# Fitting a minibinder to a helix of mixed charge and grease

How do you cover a surface where hydrophobic side chains sit among acids and bases? Burying nonpolar groups pays, but stripping water from a charge costs energy unless a partner takes its place. That is the problem posed by our target, a Ner winged helix-turn-helix DNA-binding domain-containing protein from Hyphomicrobiales.

Target sequence: MHRPQRTDNPQETSIDKLEELAAIKHKLVLAGLSLLDIDRRFQLSRGTAGTTLREPNAAGERAIAAALGTKAHLLWPSRYRPSGQRRSPQPRENYERPPTMRQRQKAARV

Starting minibinder, 94 residues: SALERRLAALLNRLARLQATRQAHLNILTPLLEELDRVQARGSGGASSRRTVEIAIAFGVVIALSARTKRQANATYDQILDTDERIEEERRAAQ

The predicted pose of the binder on its target:
């Protein structure tokens, strides 16, 4: 084990994505919006808005942004360039299915 | 040297800022989990009140983390500049 690598800038990708998720959930709570209501309002398959919080989905991103009265590029800096263009292809880390390992780590504490 | 002392101070500052940001995110994680639980149980007066309390906490912590991130980025830029000046001084002494 060693530490030779200088740390990248303080903007670690995993931390930035957690803040991005928290900020979107914060706005949804303040607006009194449920994800299922967004699915219904925007004629999306049930669960699409919820899945959109975990991984890229262009239709879900537009729907959530419209429901919040904002732009998708302001909600998802990880998925959109600052210009407002959606990243294409999406960075692979945006599709990383997480948290099974985190959930299993927590299961060991009980 | 004075530049090397400055670099050491900037590195310590960056480490503290990064630790502060991590602490903010450690607060957010259980709040996100609690919000999910509250919302899964449906809504009512008590649920709405707890949901609002969590939303206020989110807003505060997100703002503090964003401020800390800006300070860390500025510190990182100062580190790069200081390191460049140290290299310039080293070359000039050769």
């Amino acid at each position: 084990m060693h530490r030779p690598q200088r740390t990248d800038n303080p903007q670690e990708t995993s931390i930035d994505k957690l803040e991005e998720l928290a900020a979107i959930k914060h706005k949804l709570v303040l607006a009194g919006l449920s994800l299922l209501d967004i699915d219904r309002r925007f004629q999306l398959s049930r669960g699409t808005a919820g899945t959109t919080l975990r991984e890229p989905n262009a239709a879900g991103e537009r729907a959530i942004a419209a429901a919040l009265g904002t732009k998708a590029h302001l909600l998802w800096p990880s998925r959109y360039r600052p210009s407002g263009q959606r990243r294409s292809p999406q960075p692979r880390e945006n599709y990383e299915r997480p948290p099974t390992m985190r959930q299993r780590q927590k299961a060991a504490r009980v | 040297s004075a530049l090397e002392r400055r670099l050491a101070a900037l590195l310590n500052r960056l480490a503290r800022l990064q630790a502060t940001r991590q602490a903010h995110l450690n607060i957010l994680t259980p709040l996100l989990e609690e919000l999910d639980r509250v919302q899964a149980r449906g809504s009512g007066g008590a649920s709405s009140r707890r949901t609002v309390e969590i939303a206020i906490a989110f807003g505060v912590v997100i703002a503090l983390s964003a401020r800390t991130k800006r300070q860390a980025n500025a510190t990182y830029d100062q580190i790069l500049d200081t390191d460049e000046r140290i290299e310039e001084e080293r070359r000039a002494a050769q």

All structures and outcomes here are computed, reflecting predicted interface quality with no experiment behind them.

Two binder helices lie against a helix of the target. On the first, Leu25, Leu28, Leu32 and Leu35 follow a strip from target Ile15 to Val29, flanked by salt bridges from binder Arg21 and Asp36. The second contributes Phe58, Ile62, Ser65 and Lys69, among others. Each mutant is compared with its parent, the best design so far. Residues belong to the binder unless marked as the target's.

## The leucine strip and its neighbours

If the parent acquires L25H, D36G and I62A, which way does binding move? Downward, the prediction says. In the parent, Leu25 rests on target Ile15 and Leu18, Asp36 pairs with target Lys25, and Ile62 covers target Ala22 and Ala23. The mutant cannot be placed reliably. It gives up both hydrophobic surface and a charge, so no single substitution takes the blame.

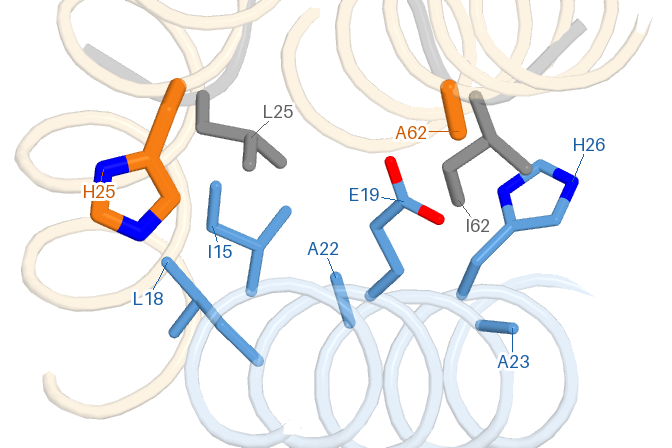
L25H and I62A are overlaid on the parent's pose near target Ile15, Leu18, Ala22 and Ala23, with old side chains gray, new ones orange and target residues blue. These views use one predicted model apiece and draw its polar contacts as dashes; a bond that most other predictions lack is treated as absent in the text.

Are L28F, L35E and F58N together favourable or unfavourable? Unfavourable, as modelled. Leu28 touches target Ala22, Leu35 lies on target Lys25 and Val29, and Phe58 meets target His26, whereas the mutant finds no convincing arrangement. Crowding at 28 or polarity at 35 and 58 could be responsible.

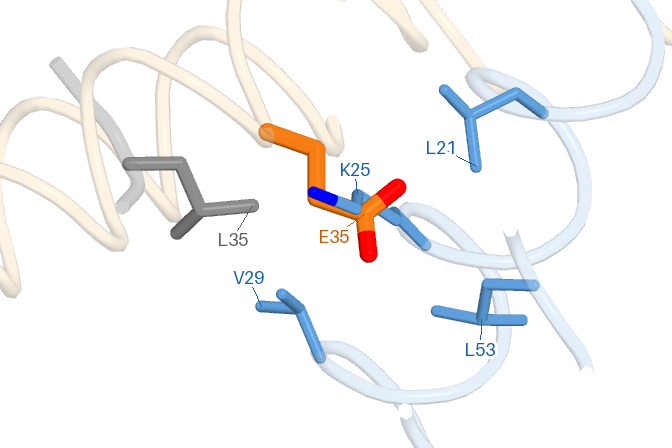
L35E is overlaid on the parent's pose beside target Lys25 and Val29.

Good or bad for binding: D36A alone? Bad, by prediction. Alanine cannot keep the salt bridge to target Lys25, and the binder's placement becomes uncertain. Since alanine generally suits a helix, the missing charge pair is the likelier cause.

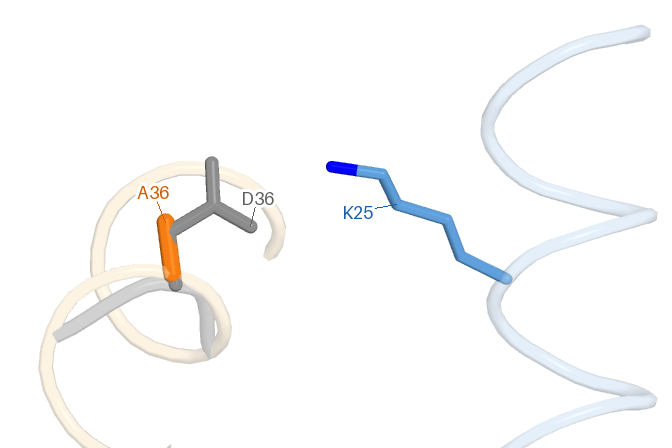
D36A is overlaid on the parent's pose opposite target Lys25.

Is the L25A mutant worse at binding than its parent? No, it is predicted to be far better. Ala25 keeps target Ile15 and lets go of target Leu18, while Gln22 now also settles on target Ile15. Perhaps leucine is too bulky here and a methyl group lets the helices seat better. L25A is carried forward.

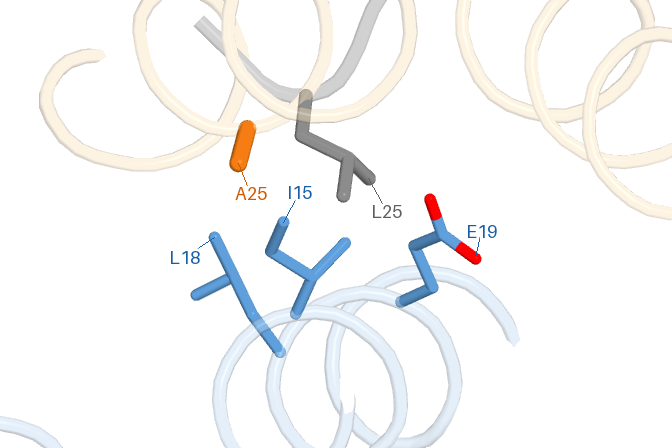
L25A is shown with target Ile15, Leu18 and Glu19.

## Along the second helix

Would I regret ordering G59S? Not really; predicted binding is about the same. Gly59 only grazes target His26, and serine makes a hydrogen bond to it, but Ala55 loses its packing against target Val29. The gain and loss may cancel, and the parent stays.

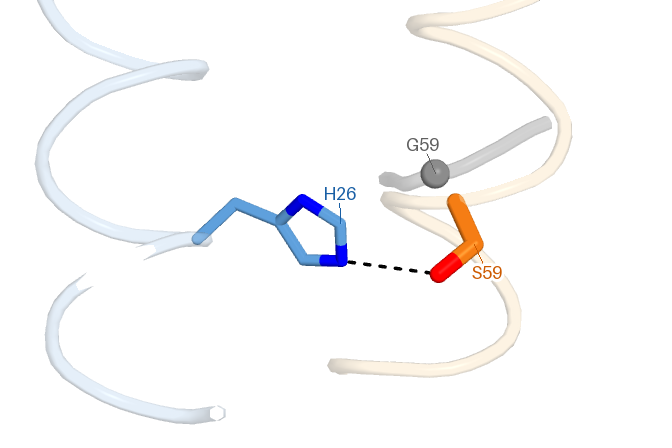
G59S is shown beside target His26.

Suppose the parent takes on E84D: where does binding go? Probably nowhere; the prediction stays flat. Glu84 lies against target Arg3 in a salt bridge, while aspartate, one methylene shorter, holds no lasting contact. That bridge seems to be worth little.

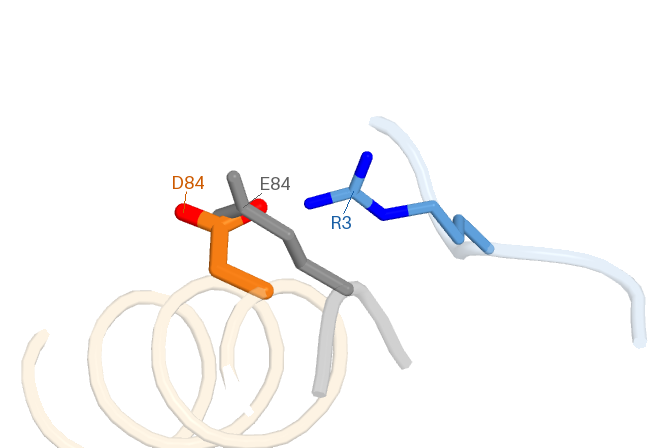
E84D is shown with target Arg3.

Is E84Q, then, favourable or unfavourable? Neither; it looks neutral in the model. Glutamine keeps the length, drops the charge and likewise loses target Arg3. An ion pair with a loop near the target's terminus may gain little over contact with water. Glu84 stays.

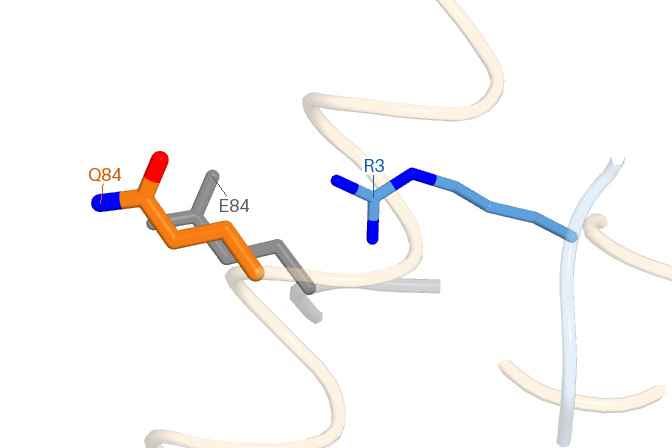
E84Q is shown with target Arg3.

Is F58R good or bad for binding? Very bad, according to the prediction. Phenylalanine's ring lies against target His26, but with arginine no dependable complex emerges. A positive charge is plausibly hard to bury so near target Lys25 and His26.

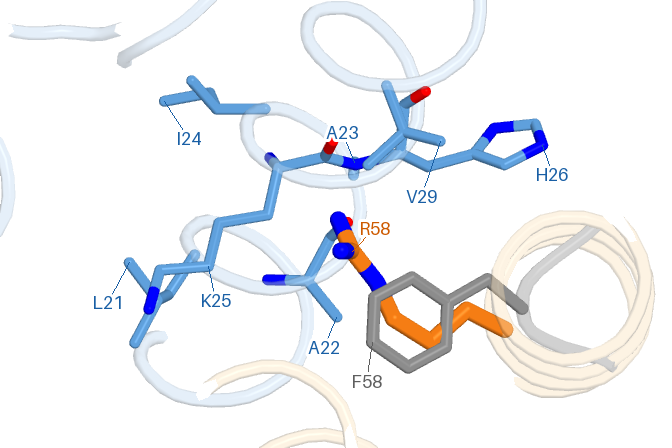
F58R is overlaid on the parent's pose among target Ala22, Lys25, His26 and Val29.

Does the I62Q mutant bind worse than the parent? Yes, far worse, as computed. Ile62 covers target Ala22, Ala23 and His26; glutamine retains only target Ala23. Leu28 and Leu32 lose target Ala22 and Leu21 respectively, and Ala55 loses its backbone hydrogen bond to target His26, though Asp83 picks up target Arg3. Alanine methyl groups offer an amide no partner, which may unsettle the whole centre.

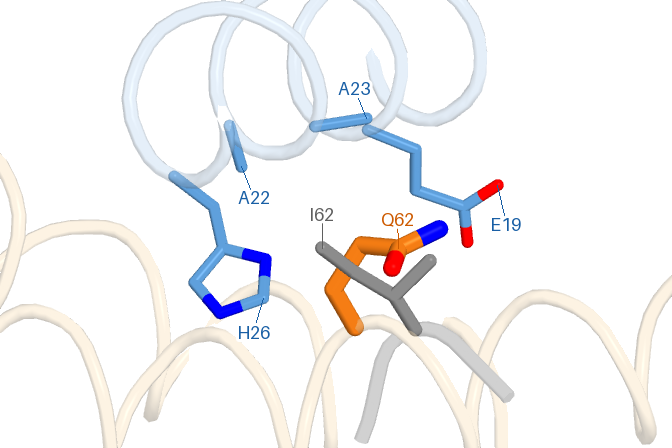
I62Q is shown facing target Ala22, Ala23 and His26.

## Across both helices and the target's N-terminal loop

Would I regret ordering A25L, F58H and D77M together? Probably; predicted binding gets far worse. The parent has Ala25 on target Ile15, Phe58 on target His26 and Asp77 in a salt bridge with target Arg6. The mutant has no trustworthy placement. Restoring leucine undoes an earlier gain, making it a suspect, but the other substitutions may contribute.

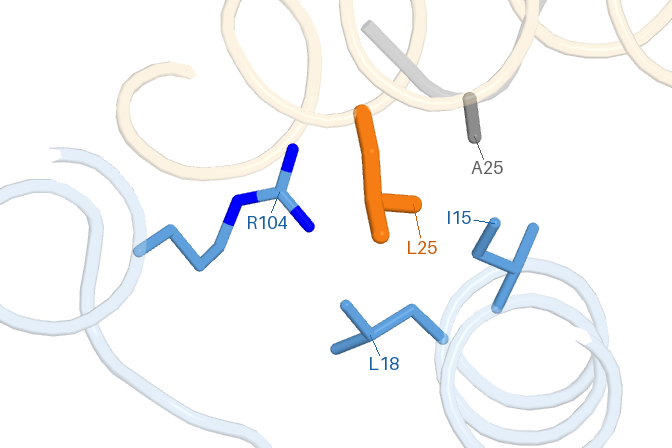
A25L is shown with target Ile15, Leu18 and Arg104.

Give the parent F58Y, N73Y and Y76D, and which way does binding move? Downward, the model suggests. Tyr58 stays on target His26 and adds a hydrogen bond to its backbone. However, Asn73 was hydrogen-bonded to target Arg6, and Tyr73 merely brushes target Asp16. Asp76 trades tyrosine's hydrogen bonds to the backbone of target Gln5 and Arg6 for a salt bridge with that arginine. Losses along the loop may outweigh the new bonds, though we cannot separate the effects.

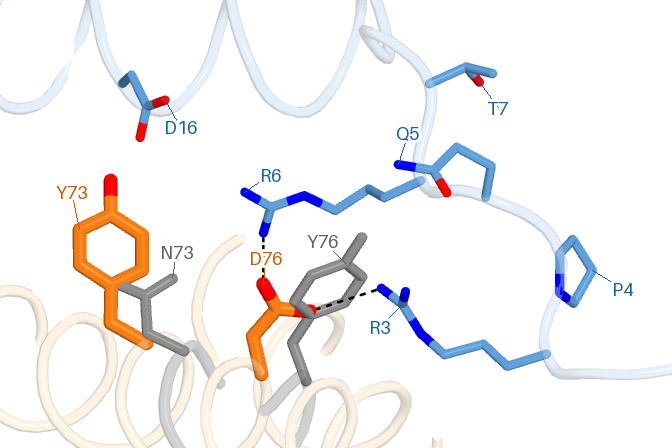
Y76D and N73Y are shown near target Gln5, Arg6 and Asp16.

Would you call Q22S favourable or unfavourable? Neither; it is predicted to be neutral. Gln22 hydrogen-bonds to target Gln11 and leans on target Ile15. Ser22 instead makes a backbone hydrogen bond with target Arg104, and Asp83 gains contact with target Arg3. The exchange looks even, so glutamine stays.

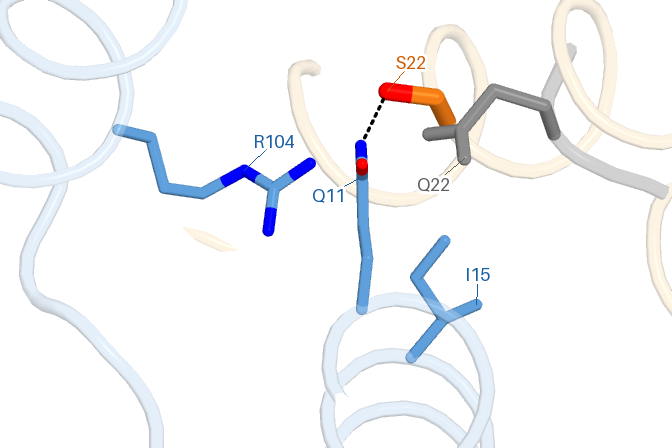
Q22S is shown with target Gln11, Ile15 and Arg104.

Good or bad: A25W, S65H and E84W? Bad, with a large predicted drop. Bulky rings replace Ala25 on target Ile15, Ser65 in its hydrogen bond to target Glu19, and Glu84 at target Arg3, leaving no reliable fit. If leucine crowds position 25, tryptophan should too, although this mutant does not isolate it.

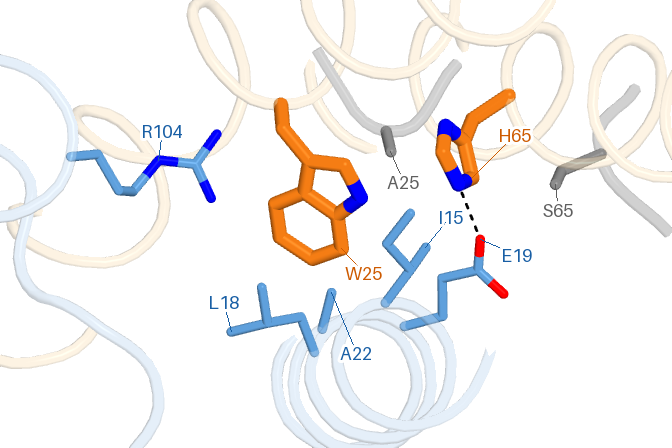
A25W and S65H are shown with target Ile15, Leu18, Glu19 and Ala22.

Is a mutant with R21G, G59H and S65Y worse than the parent? Yes, far worse in the prediction. Arg21 lies across target Ile15 and forms salt bridges with target Asp16 and Glu19, which glycine cannot do. Rings also replace little Gly59 near target His26 and Ser65 at target Glu19. With no credible complex to inspect, lost charge pairing and crowding both remain possible.

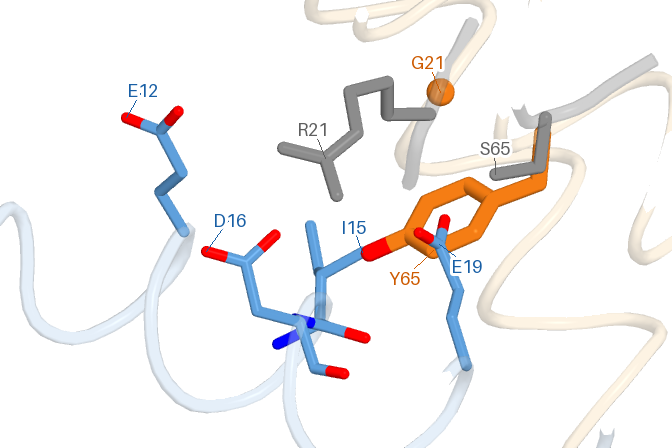
R21G and S65Y are overlaid on the parent's pose near target Ile15, Asp16 and Glu19.

## The central patch and its rim

Is F58M something I'd regret ordering? No, it greatly improves predicted binding. Methionine keeps phenylalanine's contact with target His26 and also reaches target Ala22. Ala25, Leu32 and Leu35 lose contact with target Ile15, Leu21 and Lys25 respectively, so a longer contact list is not necessarily a better one. A flexible nonpolar chain may fit this patch better than a rigid ring, without the cost of arginine's charge. F58M joins L25A in the parent.

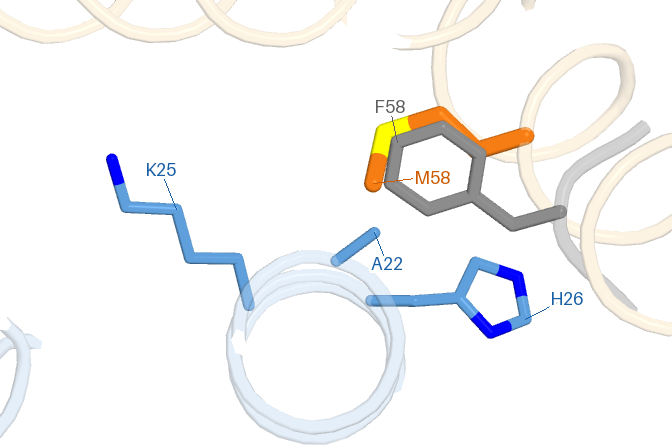
F58M is shown against target Ala22, Lys25 and His26.

If this parent acquires S48R, which way does binding move? Probably nowhere, by the model's estimate. Neither serine nor arginine at this loop position keeps hold of the target, so the added charge apparently has no partner. Asn73 gains contact with target Arg6, to no evident benefit, and Ser48 stays.

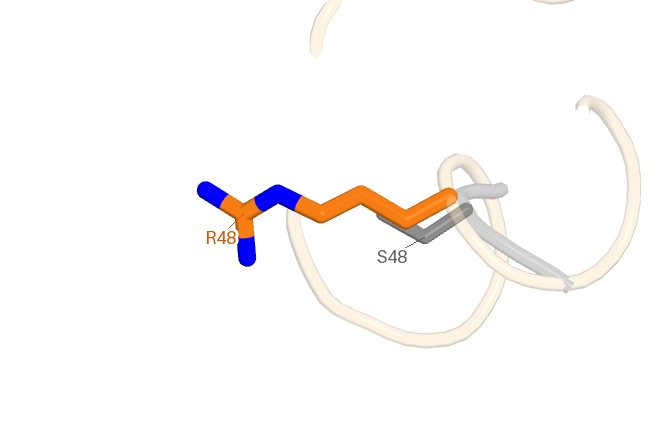
S48R is shown with no target residue near enough to draw.

Is T29E favourable or unfavourable? Neither; computed binding hardly changes. Thr29, on the first helix, skims target Leu18, and the longer glutamate lies against it. The extra packing may be offset by bringing a charge toward a hydrophobic residue. Threonine is kept.

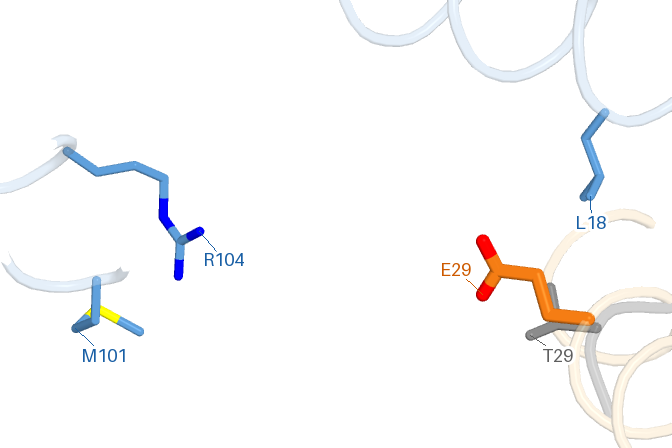
T29E is shown with target Leu18, Met101 and Arg104.

Good or bad for binding: T51Q, A66R and A72I, all on the second helix? Good, the prediction says. Where Ala66 made no lasting contact, arginine lies along target Glu19 and forms a salt bridge, despite the like charge of target Lys27 nearby. Gln51 only grazes target Val29, as threonine did, and Ile72 just reaches target Glu12, where alanine had no steady contact.

Elsewhere, Ala25 regains target Ile15, Leu35 regains target Lys25, and Ser47 hydrogen-bonds to the backbone of target Val29, while Gln18 and Ser65 lose packing on target Glu12 and Glu19 respectively. The salt bridge is an attractive explanation, but no mutant tests it alone. All three substitutions are carried forward.

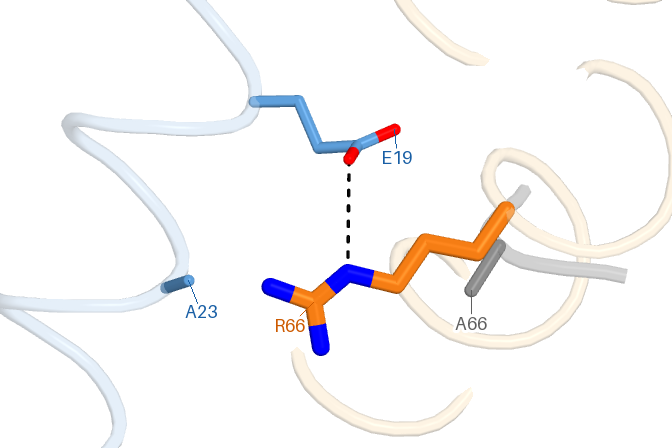
A66R is shown with target Glu19 and Ala23.

Is the Q22K mutant worse at binding than this parent? No, they are predicted to be comparable. Glutamine's hydrogen bond to target Gln11 and its packing on target Ile15 dwindle to glancing contacts with lysine. As with serine, giving them up seems to cost little, and the parent stays.

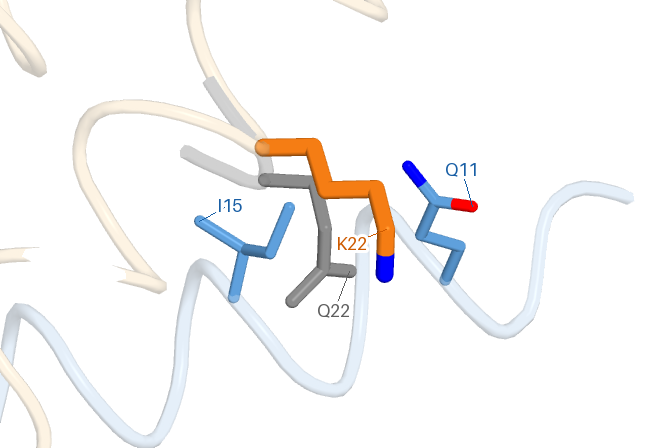
Q22K is shown beside target Gln11 and Ile15.

## The whole interface

The best design of the series carries L25A, T51Q, F58M, A66R and A72I. Its interface is confidently modelled, and its predicted binding is far better than the start's.

Final sequence: SALERRLAALLNRLARLQATRQAHANILTPLLEELDRVQARGSGGASSRRQVEIAIAMGVVIALSRRTKRQINATYDQILDTDERIEEERRAAQ

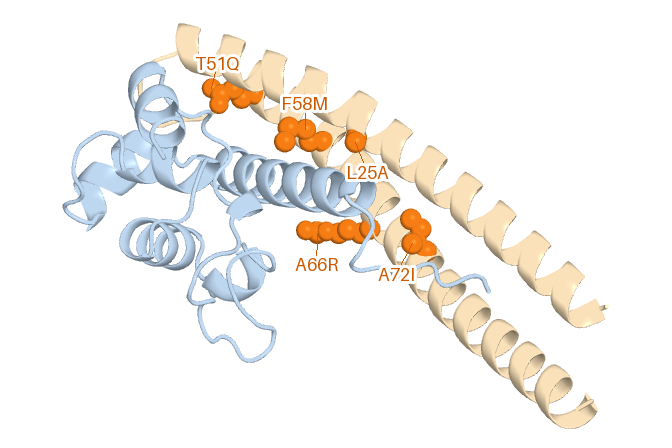
The whole final complex is shown with the target pale blue, the binder pale orange and side chains that differ from the start as orange spheres.

So what does this target want? The predictions favour a nonpolar centre of the proper size: small Ala25 against target Ile15, flexible Met58 on target Ala22 and His26, and Ile62 over target Ala22 and Ala23. Leu28, Leu32 and Leu35 complete that surface, though none is tested alone.

Around the centre, they favour complementary charges, most clearly Asp36 opposite target Lys25. Arg21, Arg66 and Lys69, with the hydroxyl of Ser65, answer the acidic patch of target Asp16 and Glu19, and Tyr76 covers the target's N-terminal loop, although their individual worth is unresolved. Positions 22, 29, 48 and 84 tolerate the substitutions tried, and 59 accepts serine.

The predictions argue against bulk at 25, arginine at 58, a polar amide at 62 and removing the acid at 36.